The target was a DUF3006 domain-containing protein from Bacillota, possibly just one domain of it, and the binder was a 113-residue nanobody.

Target sequence: MGDLINYLYHDVIIIDTDNNEWHGHVALFDPSEDNDNGEDSIAIRTPQKKGVLIEFSESEIKSIKKD

Starting nanobody: QVQLQESGGGLVQPGGSLRLSCAASGTTFGGRRNGWYRQAPGKERELVASIDFASLTEYAESVEGRFTISRDNVKNTLYLQMNSLKPEDTAMYYCRDFGSRSWGQGTQVTVSS

Computed backbone of the complex, before any changes:
Amino acid sequence: MGDLINYLYHDVIIIDTDNNEWHGHVALFDPSEDNDNGEDSIAIRTPQKKGVLIEFSESEIKSIKKD
Amino acid sequence: QVQLQESGGGLVQPGGSLRLSCAASGTTFGGRRNGWYRQAPGKERELVASIDFASLTEYAESVEGRFTISRDNVKNTLYLQMNSLKPEDTAMYYCRDFGSRSWGQGTQVTVSS
């Protein structure tokens, strides 16, 4: 499914699997081949945690939508 | 086990240069995303530079034009060339292998007169 790549460089709202809501900008995308866990992954910049990229593998995301 | 070991930090005057190195074992740099982060006292760790599987580079705005990330896949080593250093660059610098989600232990860079 490689749908996470479609969010690269877009603002998003993510609900993670702990039901936390994240608002941010997708700065990085790495395809599943590049990750030891075999999943696509993204990293976001968010005002919710300034100065840090928050990384998400596919399985850590409950939902994602463009903001 | 993945181990990342940073080196090359030190004390330097404003305007000076340093070259950081990160040697890896248990993983292979190249073909994946690797990067440098930094953390100043009382601040959160921030991305400074990354190099992706295709060797495209990205930099924090605060360091663009002054820092250069590179890697040597034969030596399995990631580098950060830091030029025109400023006091605000003072931080612990960490190597990151994104694919394994591994961090090094850090090397201190201190810029002061």

The site spanned strands carrying the target's Tyr9, Leu28, Phe29, Asp30 and Glu55, with nearby loops and helices adding Asp34, Asp36, Leu53 and Glu60. Residues were numbered sequentially along each chain, without an antibody numbering scheme. All structures and shifts in binding came from computer modelling, and none was measured. Each variant was compared with the baseline, the best design up to that point.

Arg32→Lys changed a CDR1 residue that formed a salt bridge with the target's Asp36 and a hydrogen bond to the backbone of its Asp34. Computed binding went down, and the model could not place the nanobody reliably. Lysine keeps the charge, but may lack the reach and the spread of hydrogen-bond donors needed to serve both partners.

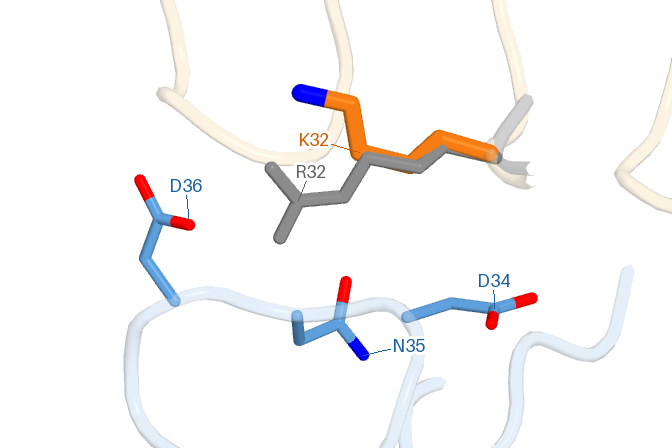
Arg32→Lys laid onto the baseline pose near the target's Asp34, Asn35 and Asp36, with the old side chain gray, the new one orange and target residues blue. The close-ups each come from a single predicted structure, whose polar contacts are dashed; the text goes by what most predictions agree on, which may be fewer bonds.

Gly99→Pro altered CDR3 where the glycine made a backbone-to-backbone hydrogen bond with the target's Asp36. The change was predicted to impair binding, and no dependable pose emerged. Proline restricts the backbone and has no amide hydrogen, which may have suited the loop poorly in this setting.

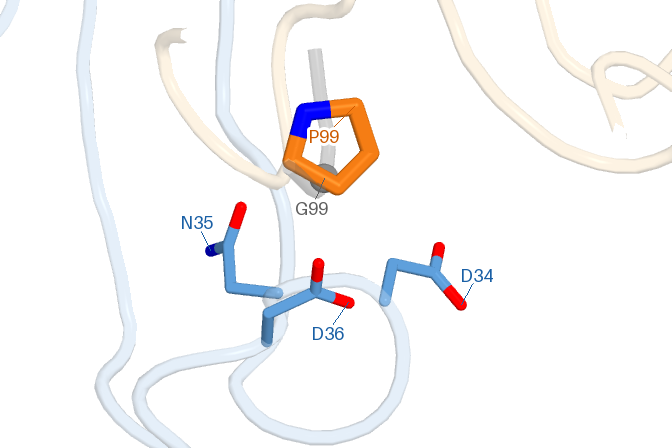
Gly99→Pro beside the target's Asp34, Asn35 and Asp36.

Phe53→Leu shrank a CDR2 side chain that only grazed the target's Asp34. Computed binding fell, and the pose was uncertain. So faint a starting contact did not explain the drop.

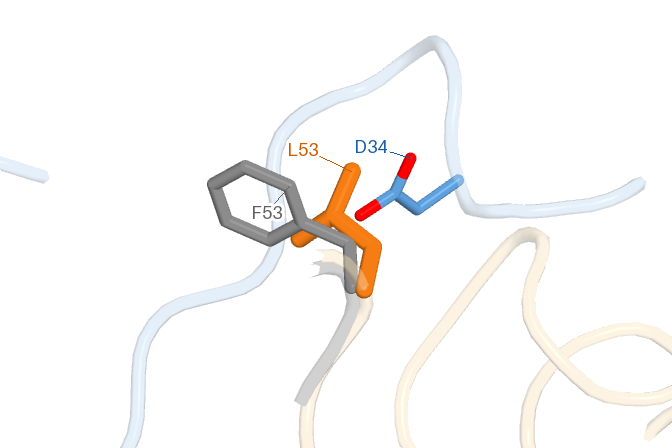
Phe53→Leu laid onto the baseline pose near the target's Asp34.

Arg33→Ser replaced a CDR1 arginine that rested on the target's Leu28 and Asp30, paired with the Asp30 charge and hydrogen-bonded to the Phe29 backbone. It was predicted to improve binding and became the baseline. Serine kept the Leu28 contact and hydrogen-bonded to Asp30 through both backbone and side chain.

The interface also shifted elsewhere. The nanobody's Arg32 gained packing on the target's Asp34, its Tyr37 met Val52, and its Leu47 formed a backbone hydrogen bond with Gly51. Framework residues Glu44 and Glu46 lost their contacts with the target's Val52 and Gly51, respectively. The smaller residue probably let the nanobody settle into a better fit, outweighing the lost salt bridge.

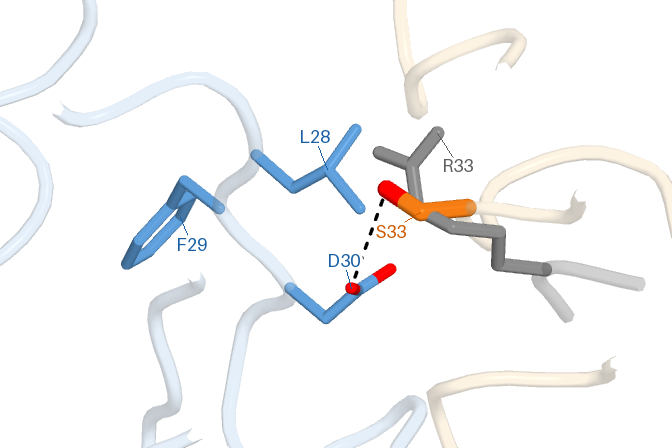
Arg33→Ser beside the target's Leu28, Phe29 and Asp30.

Phe98→Ala removed a CDR3 ring that lay against the target's Leu28, Leu53 and Glu55. Computed binding dropped sharply, leaving no trustworthy pose. A methyl group was presumably too small to cover the two leucines.

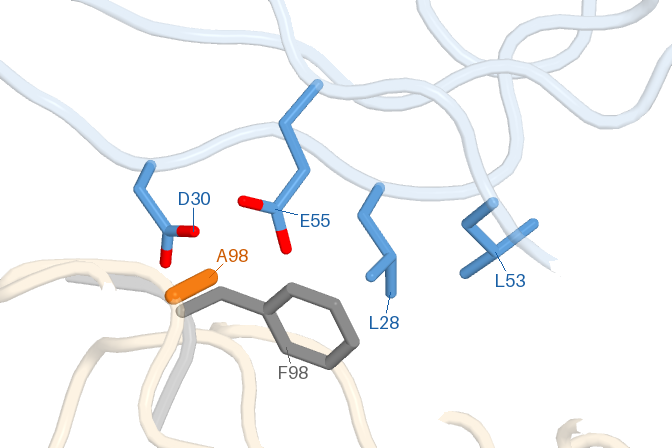
Phe98→Ala near the target's Leu28, Asp30, Leu53 and Glu55.

Phe98→Tyr added a hydroxyl to that same ring. Computed binding was essentially unchanged, so phenylalanine stayed. Tyrosine packed on the target's Leu28 and Glu55, though not Leu53, suggesting that the shared aromatic ring did most of the work.

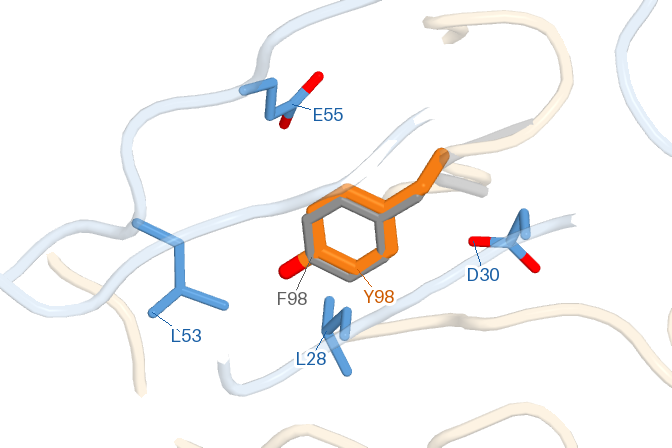
Phe98→Tyr near the target's Leu28, Asp30, Leu53 and Glu55.

Ser50→Thr enlarged a CDR2 residue that just brushed the target's Leu28. Computed binding went up, and the change was carried forward. Threonine now packed against Leu28, its extra methyl group likely filling a small gap beside that hydrophobic side chain.

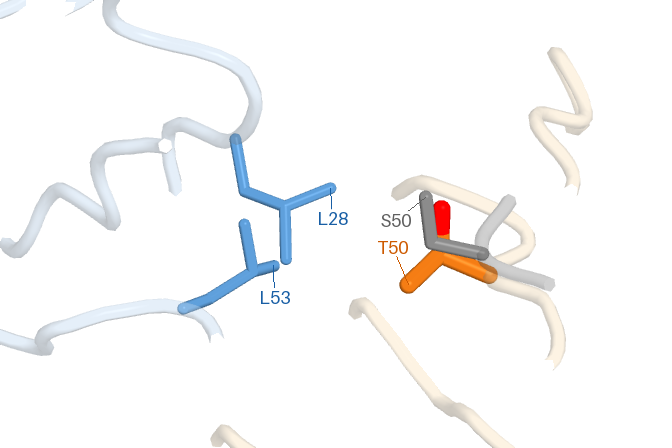
Ser50→Thr near the target's Leu28 and Leu53.

Arg101→Leu changed a CDR3 residue that formed salt bridges with the target's Glu55 and Glu60 and a hydrogen bond with Ser57. This was predicted to impair binding severely. Leucine made only a backbone hydrogen bond to the target's Asp36, while the nanobody's Arg32 and Gly99 lost their bonds to that aspartate. A nonpolar side chain could not complement the two glutamates, and the disturbance apparently spread to neighboring contacts.

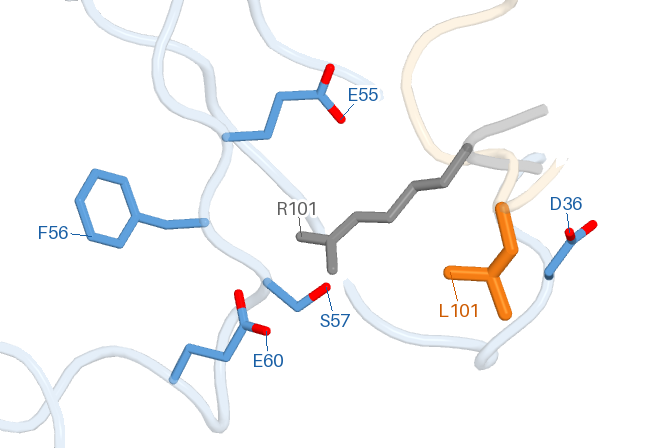
Arg101→Leu near the target's Asp36, Glu55, Phe56, Ser57 and Glu60.

Ser33→Arg restored the original CDR1 residue in place of the serine that touched the target's Leu28 and hydrogen-bonded to Asp30. Computed binding fell steeply. Arginine regained its Asp30 salt bridge, and the nanobody's Glu44 and Glu46 touched the target's Lys49 and Gly51. However, three nanobody contacts disappeared: Tyr37 with the target's Val52, Thr50 with Leu28, and Asp52 with Tyr9. The long side chain seemed to push the nanobody out of its better seating.

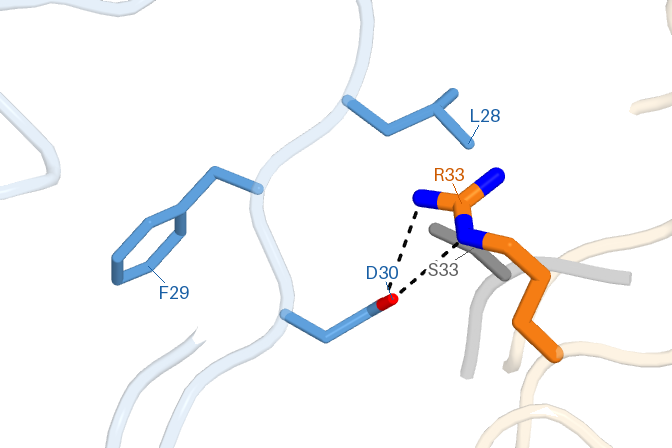
Ser33→Arg beside the target's Leu28, Phe29 and Asp30.

Arg96→Asn replaced a CDR3 residue that formed a salt bridge with the target's Glu55. Computed binding went far down, and the model found no convincing arrangement. Asparagine, shorter and neutral, probably could not stand in for that charge pair.

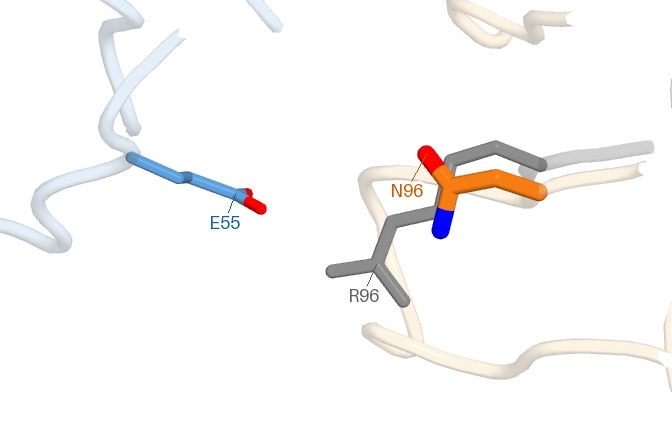
Arg96→Asn near the target's Glu55.

Asp52→Trp put a large ring into CDR2 where the aspartate hydrogen-bonded to the target's Tyr9. A large loss of binding was predicted, with no reliable pose. Losing the hydrogen-bond acceptor, crowding the interface, or both could have been responsible.

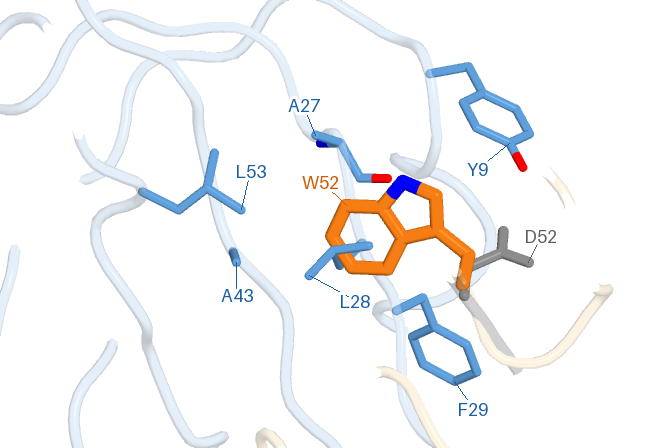
Asp52→Trp laid onto the baseline pose near the target's Tyr9, Ala27, Leu28, Phe29, Ala43 and Leu53.

Phe98→Arg exchanged the CDR3 ring on the target's Leu28, Leu53 and Glu55 for a positive side chain. The variant was predicted to impair binding greatly. Arginine still touched Leu28 and Glu55, and it even formed salt bridges with Asp30 and Glu55. Tyrosine had also lost the Leu53 contact without a penalty, so the likelier costs were the missing ring and a charge placed against hydrophobic surface.

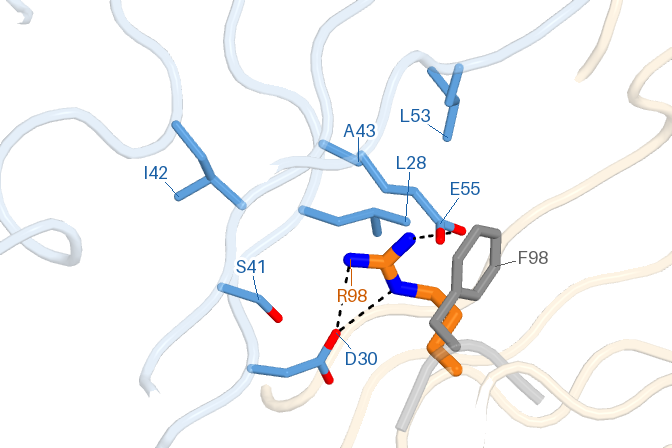
Phe98→Arg near the target's Leu28, Asp30, Ser41, Ala43, Leu53 and Glu55.

Arg96→Ser put a small polar residue at the CDR3 position paired with the target's Glu55. Computed binding plunged, and the pose could not be trusted. Together with the asparagine result, this suggested that the position needed length, positive charge or both.

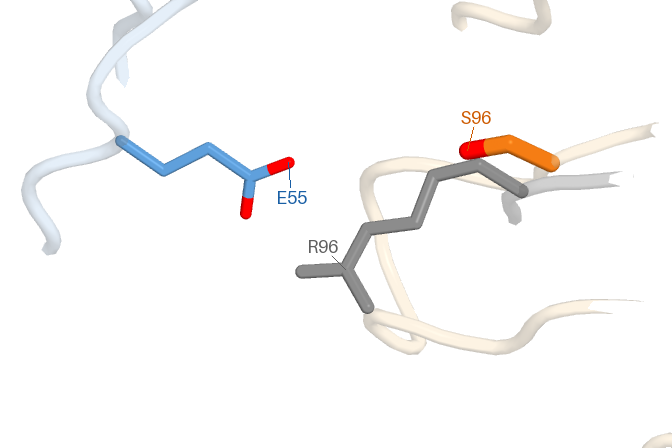
Arg96→Ser near the target's Glu55.

Phe98→Asp placed a short acid where the CDR3 ring covered the target's Leu28, Leu53 and Glu55. Computed binding was much weaker, and no pose was well supported. Aspartate offered little hydrophobic surface and would probably be repelled by the target's Asp30 and Glu55.

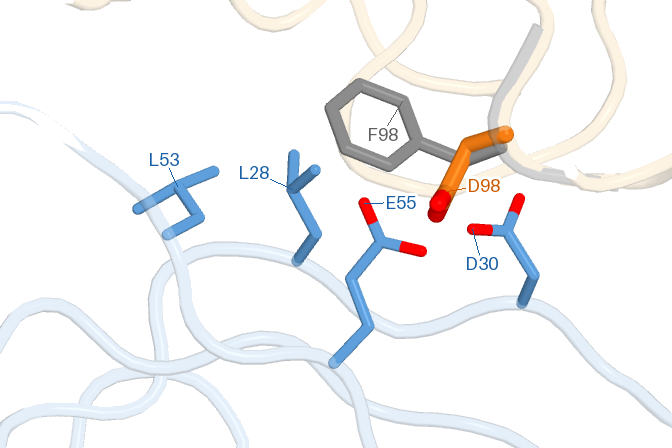
Phe98→Asp laid onto the baseline pose near the target's Leu28, Asp30, Leu53 and Glu55.

Phe53→Leu was tried on the baseline containing Ser33 and Thr50, where this CDR2 phenylalanine packed on the target's Leu8 and Phe29. This time it was predicted to improve binding, and it was kept. Leucine made only light contact with the target's Phe29, Asp30 and Pro31, so the contacts did not account for the gain. The reversal suggested that the earlier changes had altered the position's surroundings.

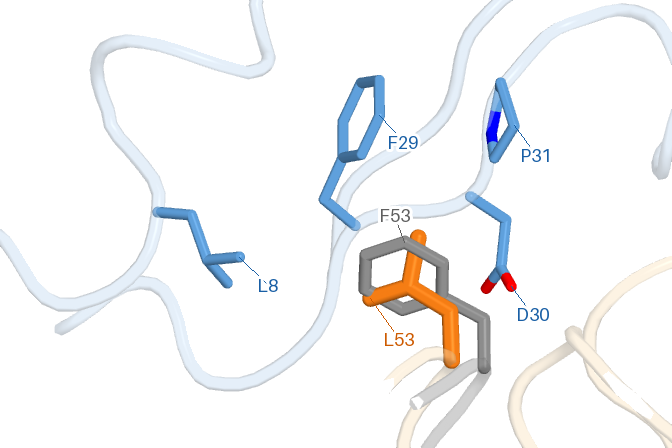
Phe53→Leu near the target's Leu8, Phe29, Asp30 and Pro31.

Gly99→Pro was also revisited, with the CDR3 glycine still making its backbone hydrogen bond to the target's Asp36. Computed binding rose, and proline joined the baseline. Its ring packed on the target's Asp30, Asp34 and Asn35, although the glycine's hydrogen bond and the packing of the nanobody's Arg32 on Asp34 were lost. Added contact and a stiffer loop may have paid off only once the interface had shifted. The nanobody had acquired three changes since the first attempt, so none alone could be credited for the difference.

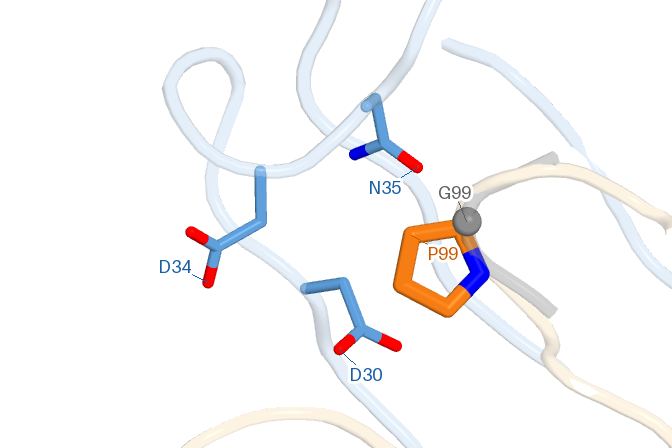
Gly99→Pro beside the target's Asp30, Asp34 and Asn35.

Leu56→Trp enlarged a CDR2 residue resting on the target's Tyr9. Computed binding held about level, and leucine was retained. Tryptophan packed on the same tyrosine and reached no new partner, so its extra bulk apparently added little.

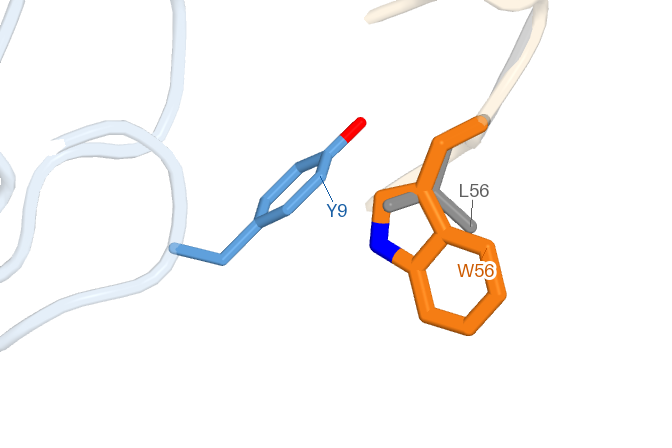
Leu56→Trp beside the target's Tyr9.

The best design overall carried Arg33→Ser + Ser50→Thr + Phe53→Leu + Gly99→Pro. Its computed binding was far above that of the starting nanobody, and its interface was modelled with confidence.

Final nanobody: QVQLQESGGGLVQPGGSLRLSCAASGTTFGGRSNGWYRQAPGKERELVATIDLASLTEYAESVEGRFTISRDNVKNTLYLQMNSLKPEDTAMYYCRDFPSRSWGQGTQVTVSS

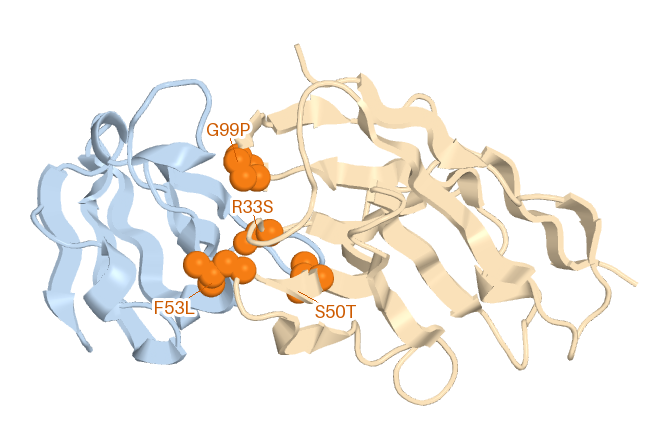
The final complex, with the target pale blue, the nanobody pale orange and side chains that differ from the start shown as orange spheres.

The predictions favored a binder that covered the target's hydrophobic patch and met the surrounding acids at specific positions. The patch at the target's Leu28 and Leu53 was best served by an aromatic ring at nanobody position 98, with Thr50 alongside. The nanobody's Arg96 and Arg101 supplied long, positive partners for the target's Glu55 and, through Arg101, Glu60. Arginine was also preferred to lysine at nanobody position 32, by the target's Asp34 backbone.

At the target's Asp30, a small hydrogen-bonding Ser33 was favored over arginine. The target's Tyr9 was matched by the nanobody's Asp52 and a hydrophobic residue at 56. The nanobody's Leu53 and Pro99, which finally packed on the target's Phe29 and its Asp30, Asp34 and Asn35, respectively, were favored only after other changes were in place. Framework residues Tyr37 and Leu47 met the target's Gly51–Leu53 loop, and CDR2's Glu58 paired with its Arg45, though these three were never varied.

The predictions argued against small or charged residues at nanobody position 98, short neutral residues at 96, leucine at 101, and bulk at 33 or 52. Even on this acidic surface, an extra salt bridge was not favored when it came at the expense of fit.